The binder covers a largely helical surface of a LysR-family regulatory helix-turn-helix protein from Cupriavidus. Leucine, isoleucine, methionine and tyrosine side chains give this surface a hydrophobic character, while glutamines and charged residues offer polar partners.

Target sequence: MDQLAAMQIFTNIVDRGGCVRASEALGIPKSVIFRSIILLESQLGARLICRTTRNVRLTEEGAYYYGMCKRILSAIAEADLSEGQNQA

Starting minibinder, 72 residues: SLAAFVGGFLNILRYLAKKSPELAREVLEEKLDFVIYIAGGRREEAEALARRWRRAFEELVEELEEEEEEHQ

Co-folded model of the target and the binder:
């Protein structure tokens, strides 16, 4: 699985408060988002998102992963700005 | 598996290393810290994986330096 896509999907679920809103923001079908999270958790052998009520709730592992993702995505965005003169 | 999780990261590391090896190293260490964090009872396995990935990162940087020399 493409780890960049996985990080973007996960952070949008958290930031926007659910898979439906993440789907709308990313232009990705909700079923793809759901499967990406299932695959990610399977690879880790750990649950990242508590699947309870309407509110998005992170496990302890999920909170750690979220922080990691935000830091990595920020580094990638900074690198992209340095490369922006290539091909936009 | 943890190995599959870390292995899916190579493309990101290669991209970043071409732009800034320093940023690439930060990203590598952030990922490895997470892997060790979630290891629990698999700590020895996670640490062995981390050593392999640090070594692989050094090989990646060396490979990129060779590519630059070929283009001079």
């Amino acid at each position: 699985m493409d780890q960049l896509a996985a990080m973007q999907i996960f952070t949008n679920i958290v930031d926007r408060g659910g898979c439906v809103r993440a789907s709308e923001a990313l232009g990705i079908p909700k079923s793809v988002i759901f499967r990406s999270i299932i695959l990610l958790e399977s690879q880790l052998g750990a649950r990242l998102i508590c699947r309870t009520t309407r509110n998005v709730r992170l496990t302890e592992e999920g909170a750690y992963y979220y922080g990691m993702c935000k830091r990595i995505l920020s580094a990638i965005a900074e690198a992209d700005l340095s490369e922006g003169q290539n091909q936009a | 598996s943890l190995a599959a999780f870390v292995g899916g990261f190579l493309n990101i590391l290669r991209y970043l290393a071409k732009k800034s090896p320093e940023l690439a190293r930060e990203v590598l260490e952030e990922k490895l810290d997470f892997v060790i964090y979630i290891a629990g009872g698999r700590r020895e396995e996670a640490e062995a994986l981390a050593r392999r990935w640090r070594r692989a990162f050094e090989e990646l940087v060396e490979e990129l330096e060779e590519e630059e020399e070929e283009h001079q």

All structures and outcomes described here are computational predictions, untested by experiment. Each design adds substitutions to the working design, the best binder so far, and they are carried forward only if they improve on it.

## Design 1: Phe34Ile

Phe34, in the binder's third helix, lies against target Leu44, Tyr64, Tyr65 and Met68. The Phe34Ile variant is predicted to perform far worse than the working design. It has no reliable pose, but a smaller, branched side chain plausibly cannot span the patch that the ring covers.

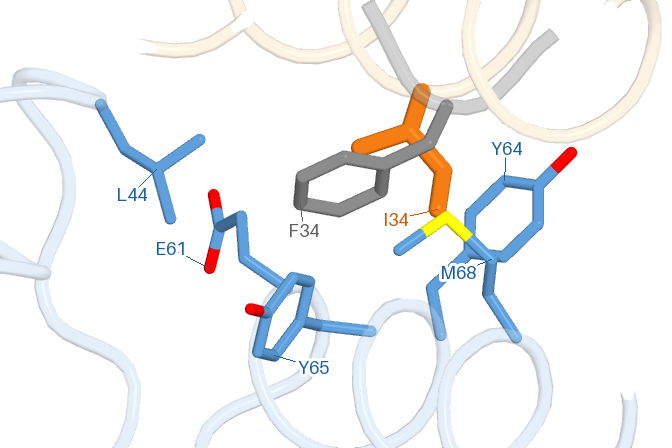
Phe34Ile, with the old side chain in gray, the new in orange, and target Leu44, Glu61, Tyr64, Tyr65 and Met68 in blue. In every panel, a dashed line is a polar contact in that particular model; the text counts only contacts that most of the models share.

## Design 2: Lys31His, Tyr37Leu, Arg42Val

Binder Lys31 hydrogen-bonds to target Gln3 and contacts Met68, while binder Tyr37 rests on target Glu61 and Tyr64, and binder Arg42 grazes target Leu44. Together, the substitutions are predicted to strongly disfavor complex formation. The binder cannot be placed with confidence, and no single change can be blamed.

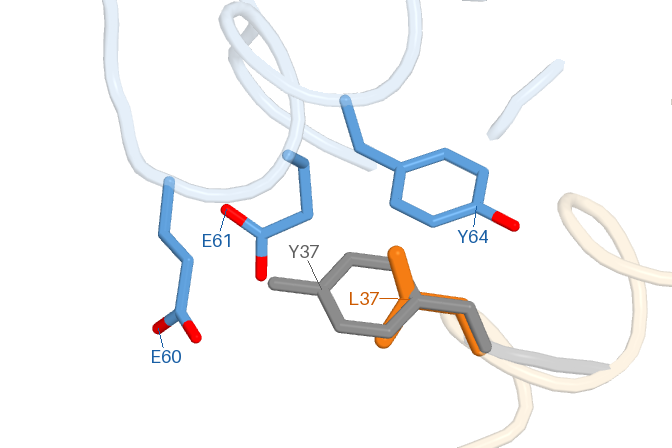
Tyr37Leu beside target Glu60, Glu61 and Tyr64.

## Design 3: Glu30Gly

Glu30, in the binder's third helix, forms a salt bridge with target Arg71 and contacts Met68 and Ile72. With Glu30Gly in place, the modelled binder appears to match the working design. Glycine only brushes Met68, but new contacts may compensate: binder Tyr15 reaches target Ala79, and binder Leu16 and Leu23 reach target Ala75.

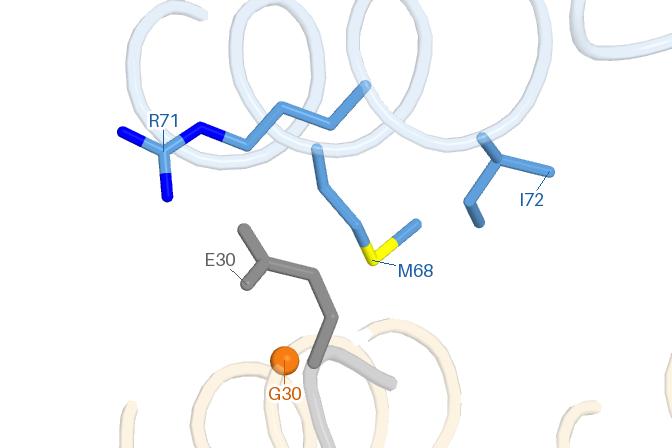
Glu30Gly beside target Met68, Arg71 and Ile72.

## Design 4: Leu16Trp

Leu16, in the binder's second helix, sits against target Ile76. Carrying Leu16Trp, the binder falls far short of the working design in predicted binding. No dependable pose emerges; the indole is probably too bulky for the space between the helices.

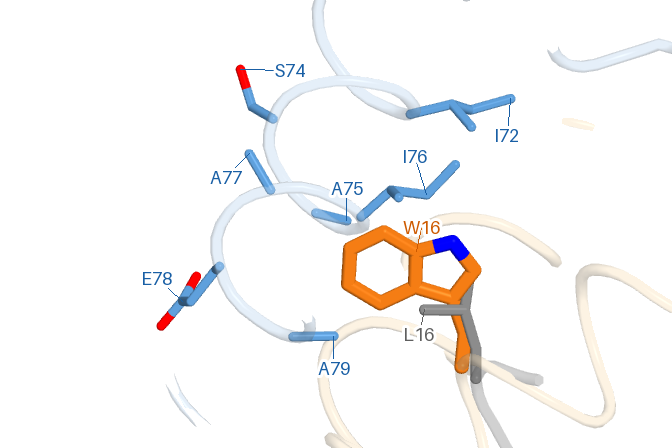
Leu16Trp laid onto the working design's pose, near target Ile72, Ala75, Ile76 and Ala79.

## Design 5: Ser1Ala, Leu16Val, Tyr37Phe

Binder Ser1 shares a backbone hydrogen bond with target Gln43; binder Leu16 meets target Ile76, and binder Tyr37 meets target Glu61 and Tyr64. Once all three substitutions are present, predicted affinity is essentially unchanged. Ala1 now packs against Gln43, Val16 keeps Ile76, and Phe37 adds target Glu60, while binder Phe5 gains a backbone hydrogen bond to target Gln3. The tyrosine hydroxyl seems dispensable in this combination.

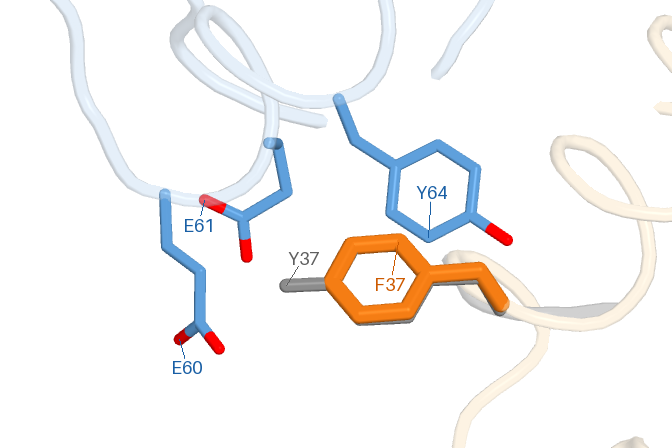
Tyr37Phe beside target Glu60, Glu61 and Tyr64.

## Design 6: Asp33Arg

Asp33, in the binder's third helix, only skims target Tyr64. With Asp33Arg, the modelled complex seems about as tightly bound. Binder Glu30 loses contact with target Ile72, and the arginine stays just as peripheral, which may explain why reversing the charge matters little.

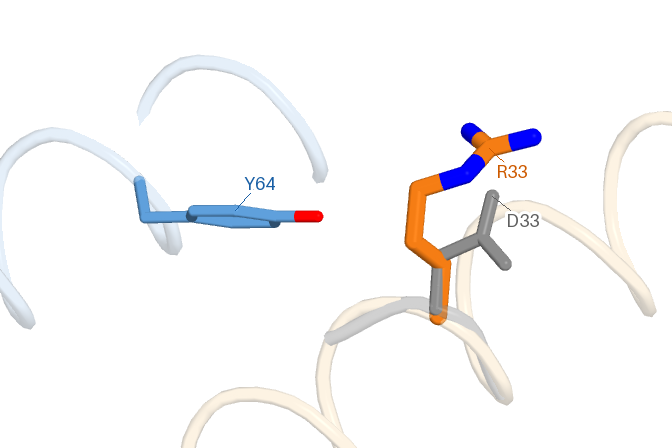
Asp33Arg beside target Tyr64.

## Design 7: Phe5Leu, Phe34Leu, Ile38Val

These three binder positions converge on target Leu44. Phe5 also contacts target Gln3, Leu40 and Tyr65, Phe34 covers target Tyr64, Tyr65 and Met68, and Ile38 meets target Glu61. The variant is predicted to perform far worse than the working design. Its pose is uncertain; shrinking all three side chains may hollow out a shared hydrophobic cluster.

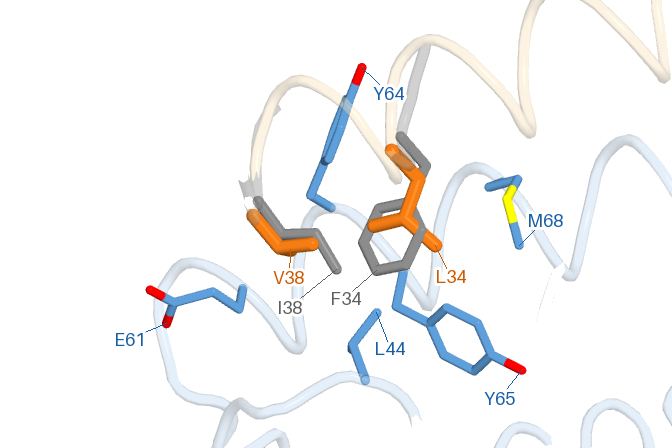
Phe34Leu and Ile38Val beside target Leu44, Glu61, Tyr64, Tyr65 and Met68.

## Design 8: Val61Ile

Val61, in the binder's fourth helix, makes no lasting contact with the target. Val61Ile is predicted to favor complex formation, and it enters the working design. Isoleucine likewise stays off the interface. Elsewhere, binder Phe5 trades its packing against target Gln3 for a backbone hydrogen bond, binder Gly7 gains another to Gln3, and binder Glu30 loses target Ile72. The benefit is presumably indirect, perhaps through the binder's internal packing.

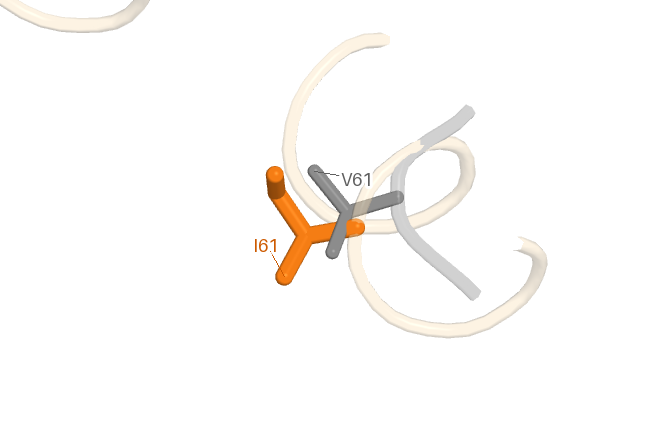
Val61Ile, with no target residue near enough to draw.

## Design 9: Phe9Val, Leu23Lys, Phe34Leu

Binder Phe9 contacts target Gln3 and Ile72, binder Leu23 now rests on target Ala75, and binder Phe34 covers the patch around target Tyr65. With these substitutions, the modelled binder appears to underperform the working design severely. It lacks a trustworthy pose. Losing two aromatic rings is a plausible cause, although the individual effects cannot be separated.

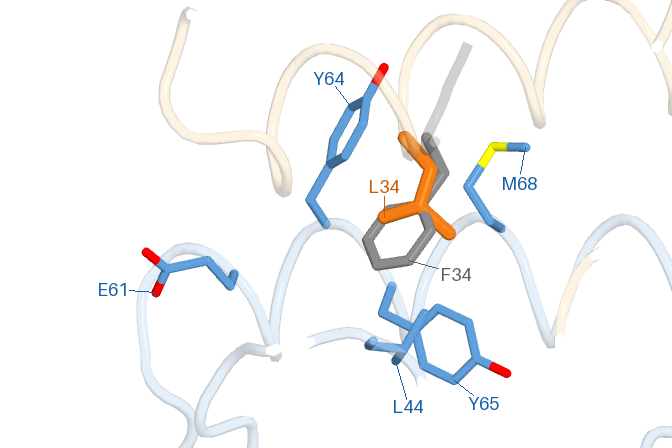
Phe34Leu beside target Leu44, Glu61, Tyr64, Tyr65 and Met68.

## Design 10: Leu23Phe

Leu23, in the binder's third helix, contacts target Ala75. The binder carrying Leu23Phe trails the working design in predicted binding. The ring scarcely reaches Ala75. Binder Phe9 gains target Met7, but binder Ala4 loses target Gln43, and both backbone hydrogen bonds to target Gln3 disappear. A rigid ring may fit poorly here and shift the binder.

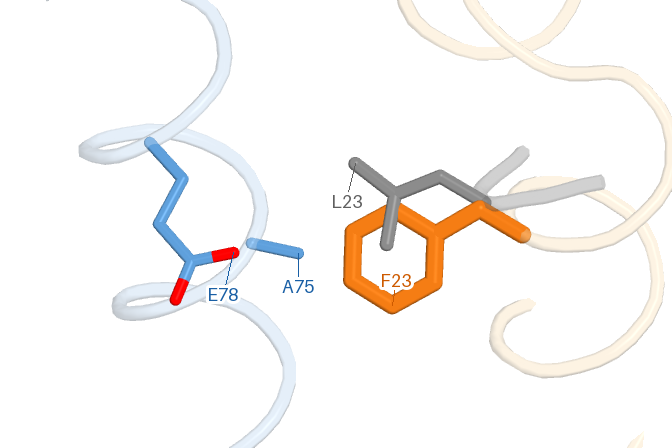
Leu23Phe beside target Ala75 and Glu78.

## Design 11: Ile38Val

In the working design, Ile38 of the third helix contacts target Leu44, Ala46 and Glu61. Once Ile38Val is in the sequence, affinity is expected to stay about the same. Valine retains only Glu61, suggesting that the other contacts contribute little from this position.

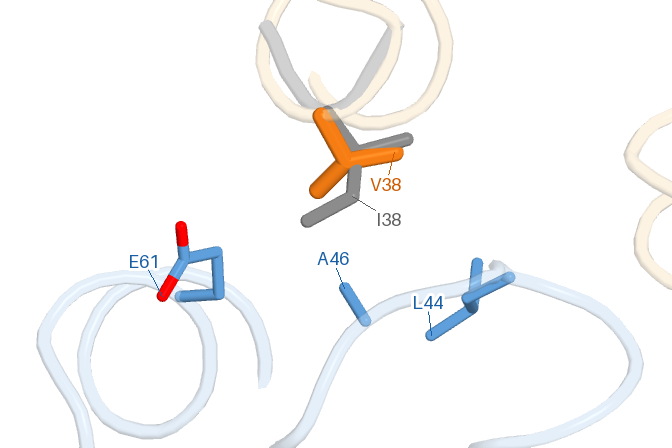
Ile38Val beside target Leu44, Ala46 and Glu61.

## Design 12: Lys19Arg

Lys19, in the binder's second helix, lies against target Ala79 and forms a salt bridge with Glu83. With Lys19Arg, the computed complex seems just as tightly bound. Arginine preserves both interactions, so either long, positive side chain appears to serve.

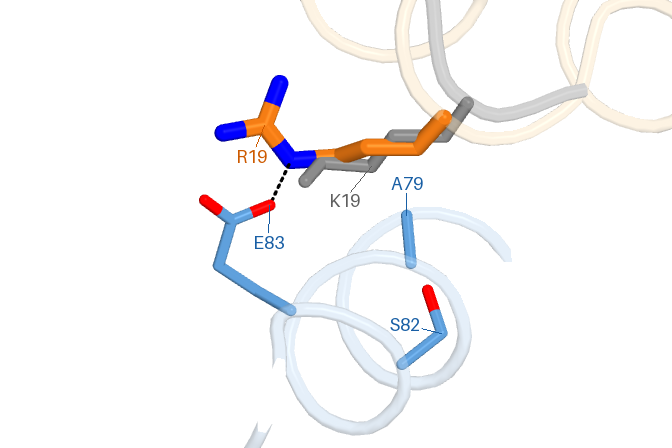
Lys19Arg beside target Ala79, Ser82 and Glu83.

## Design 13: Leu2Val

Leu2, in the binder's first helix, shares a backbone hydrogen bond with target Gln43. The Leu2Val variant is predicted to perform worse than the working design. Valine makes no persistent contact, binder Ala4 loses Gln43, and binder Gly7 and Phe9 lose their interactions with target Gln3. A β-branched residue, less suited to helices, may unsettle the amino terminus.

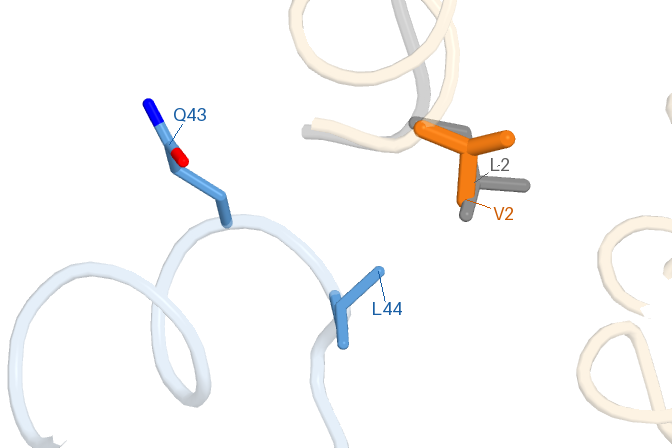
Leu2Val beside target Gln43 and Leu44.

## Design 14: Leu2Asn

The same binder leucine, with its backbone bond to target Gln43, now becomes a polar residue. Leu2Asn is predicted to strongly disfavor complex formation. Asparagine only grazes target Gln43 and Leu44, and binder Ala4, Phe5 and Gly7 lose interactions with target Gln43, Leu40 and Gln3, respectively. Like valine, asparagine is a poorer helix former than leucine, and its polarity may add to the cost.

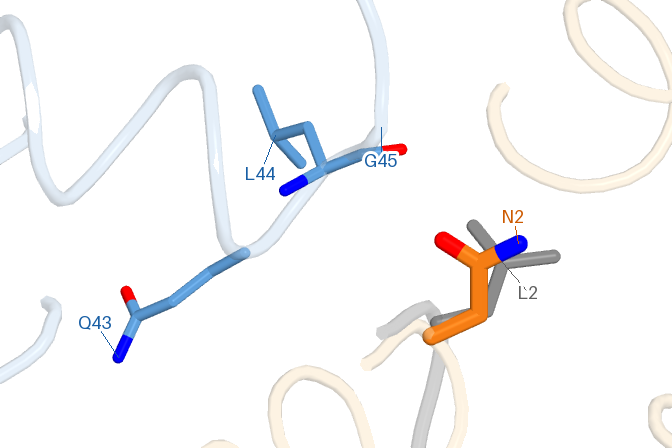
Leu2Asn beside target Gln43, Leu44 and Gly45.

## Design 15: Val6Leu

Val6, in the binder's first helix, lightly touches target Gln3. With Val6Leu in place, the modelled binder appears to outbind the working design, and the substitution joins Val61Ile. Leucine touches Gln3 just as lightly, so the contacts do not explain the gain; a steadier first helix is one possibility.

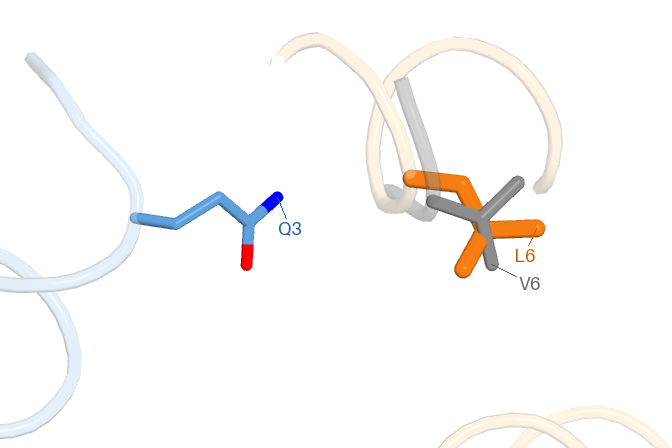
Val6Leu beside target Gln3.

## Design 16: Leu23Lys, Ile38Val, Glu62Arg

Binder Leu23 contacts target Ala75, binder Ile38 contacts target Leu44, Ala46 and Glu61, and Glu62 in the binder's fourth helix has no stable target partner. Carrying all three substitutions, the binder outperforms the working design in predicted binding, and they are kept. Lys23 still meets Ala75, Val38 keeps only Glu61, and Arg62 remains off the interface, so contacts leave the gain unexplained. Ile38Val alone is neutral in Design 11, which hints that the other two matter, perhaps by adding positive charge opposite a site rich in acidic residues.

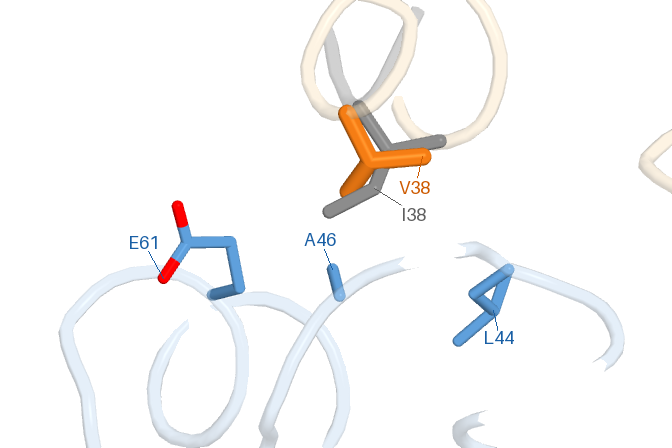
Ile38Val beside target Leu44, Ala46 and Glu61.

## The resulting binder

Design 16 is the best overall, combining Val6Leu, Leu23Lys, Ile38Val, Val61Ile and Glu62Arg. It is predicted to bind far better than the starting design, with a confidently modelled interface.

Final sequence: SLAAFLGGFLNILRYLAKKSPEKAREVLEEKLDFVIYVAGGRREEAEALARRWRRAFEELIRELEEEEEEHQ

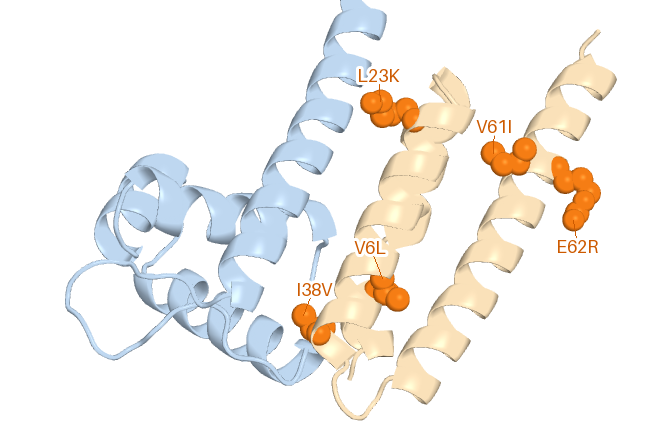
The final complex, with the target in pale blue, the binder in pale orange and the substituted side chains as orange spheres.

The predictions favor a hydrophobic center in which binder Phe5 and Phe34 cover target Leu44 and Tyr65, while binder Phe9, Ile12, Leu16 and Val27 cover target Ile72 and Ile76. The case for an aromatic ring is strongest at position 34, since Phe5 and Phe9 change only in combinations. Around this center, the binder's amino-terminal backbone hydrogen-bonds to target Gln3 and Gln43, and binder Tyr15, Lys19 and Lys31 engage target Asp80, Glu83 and Gln3, respectively.

On the binder, the models prefer leucine at positions 2 and 6 and isoleucine at 61. They accept lysine or arginine at 19, isoleucine or valine at 38 and, in combinations, valine at 16, lysine at 23 and phenylalanine at 37; the salt bridge from position 30 appears optional. They argue against removing the ring at 34, placing bulky aromatics at 16 or 23, and using valine or asparagine at 2.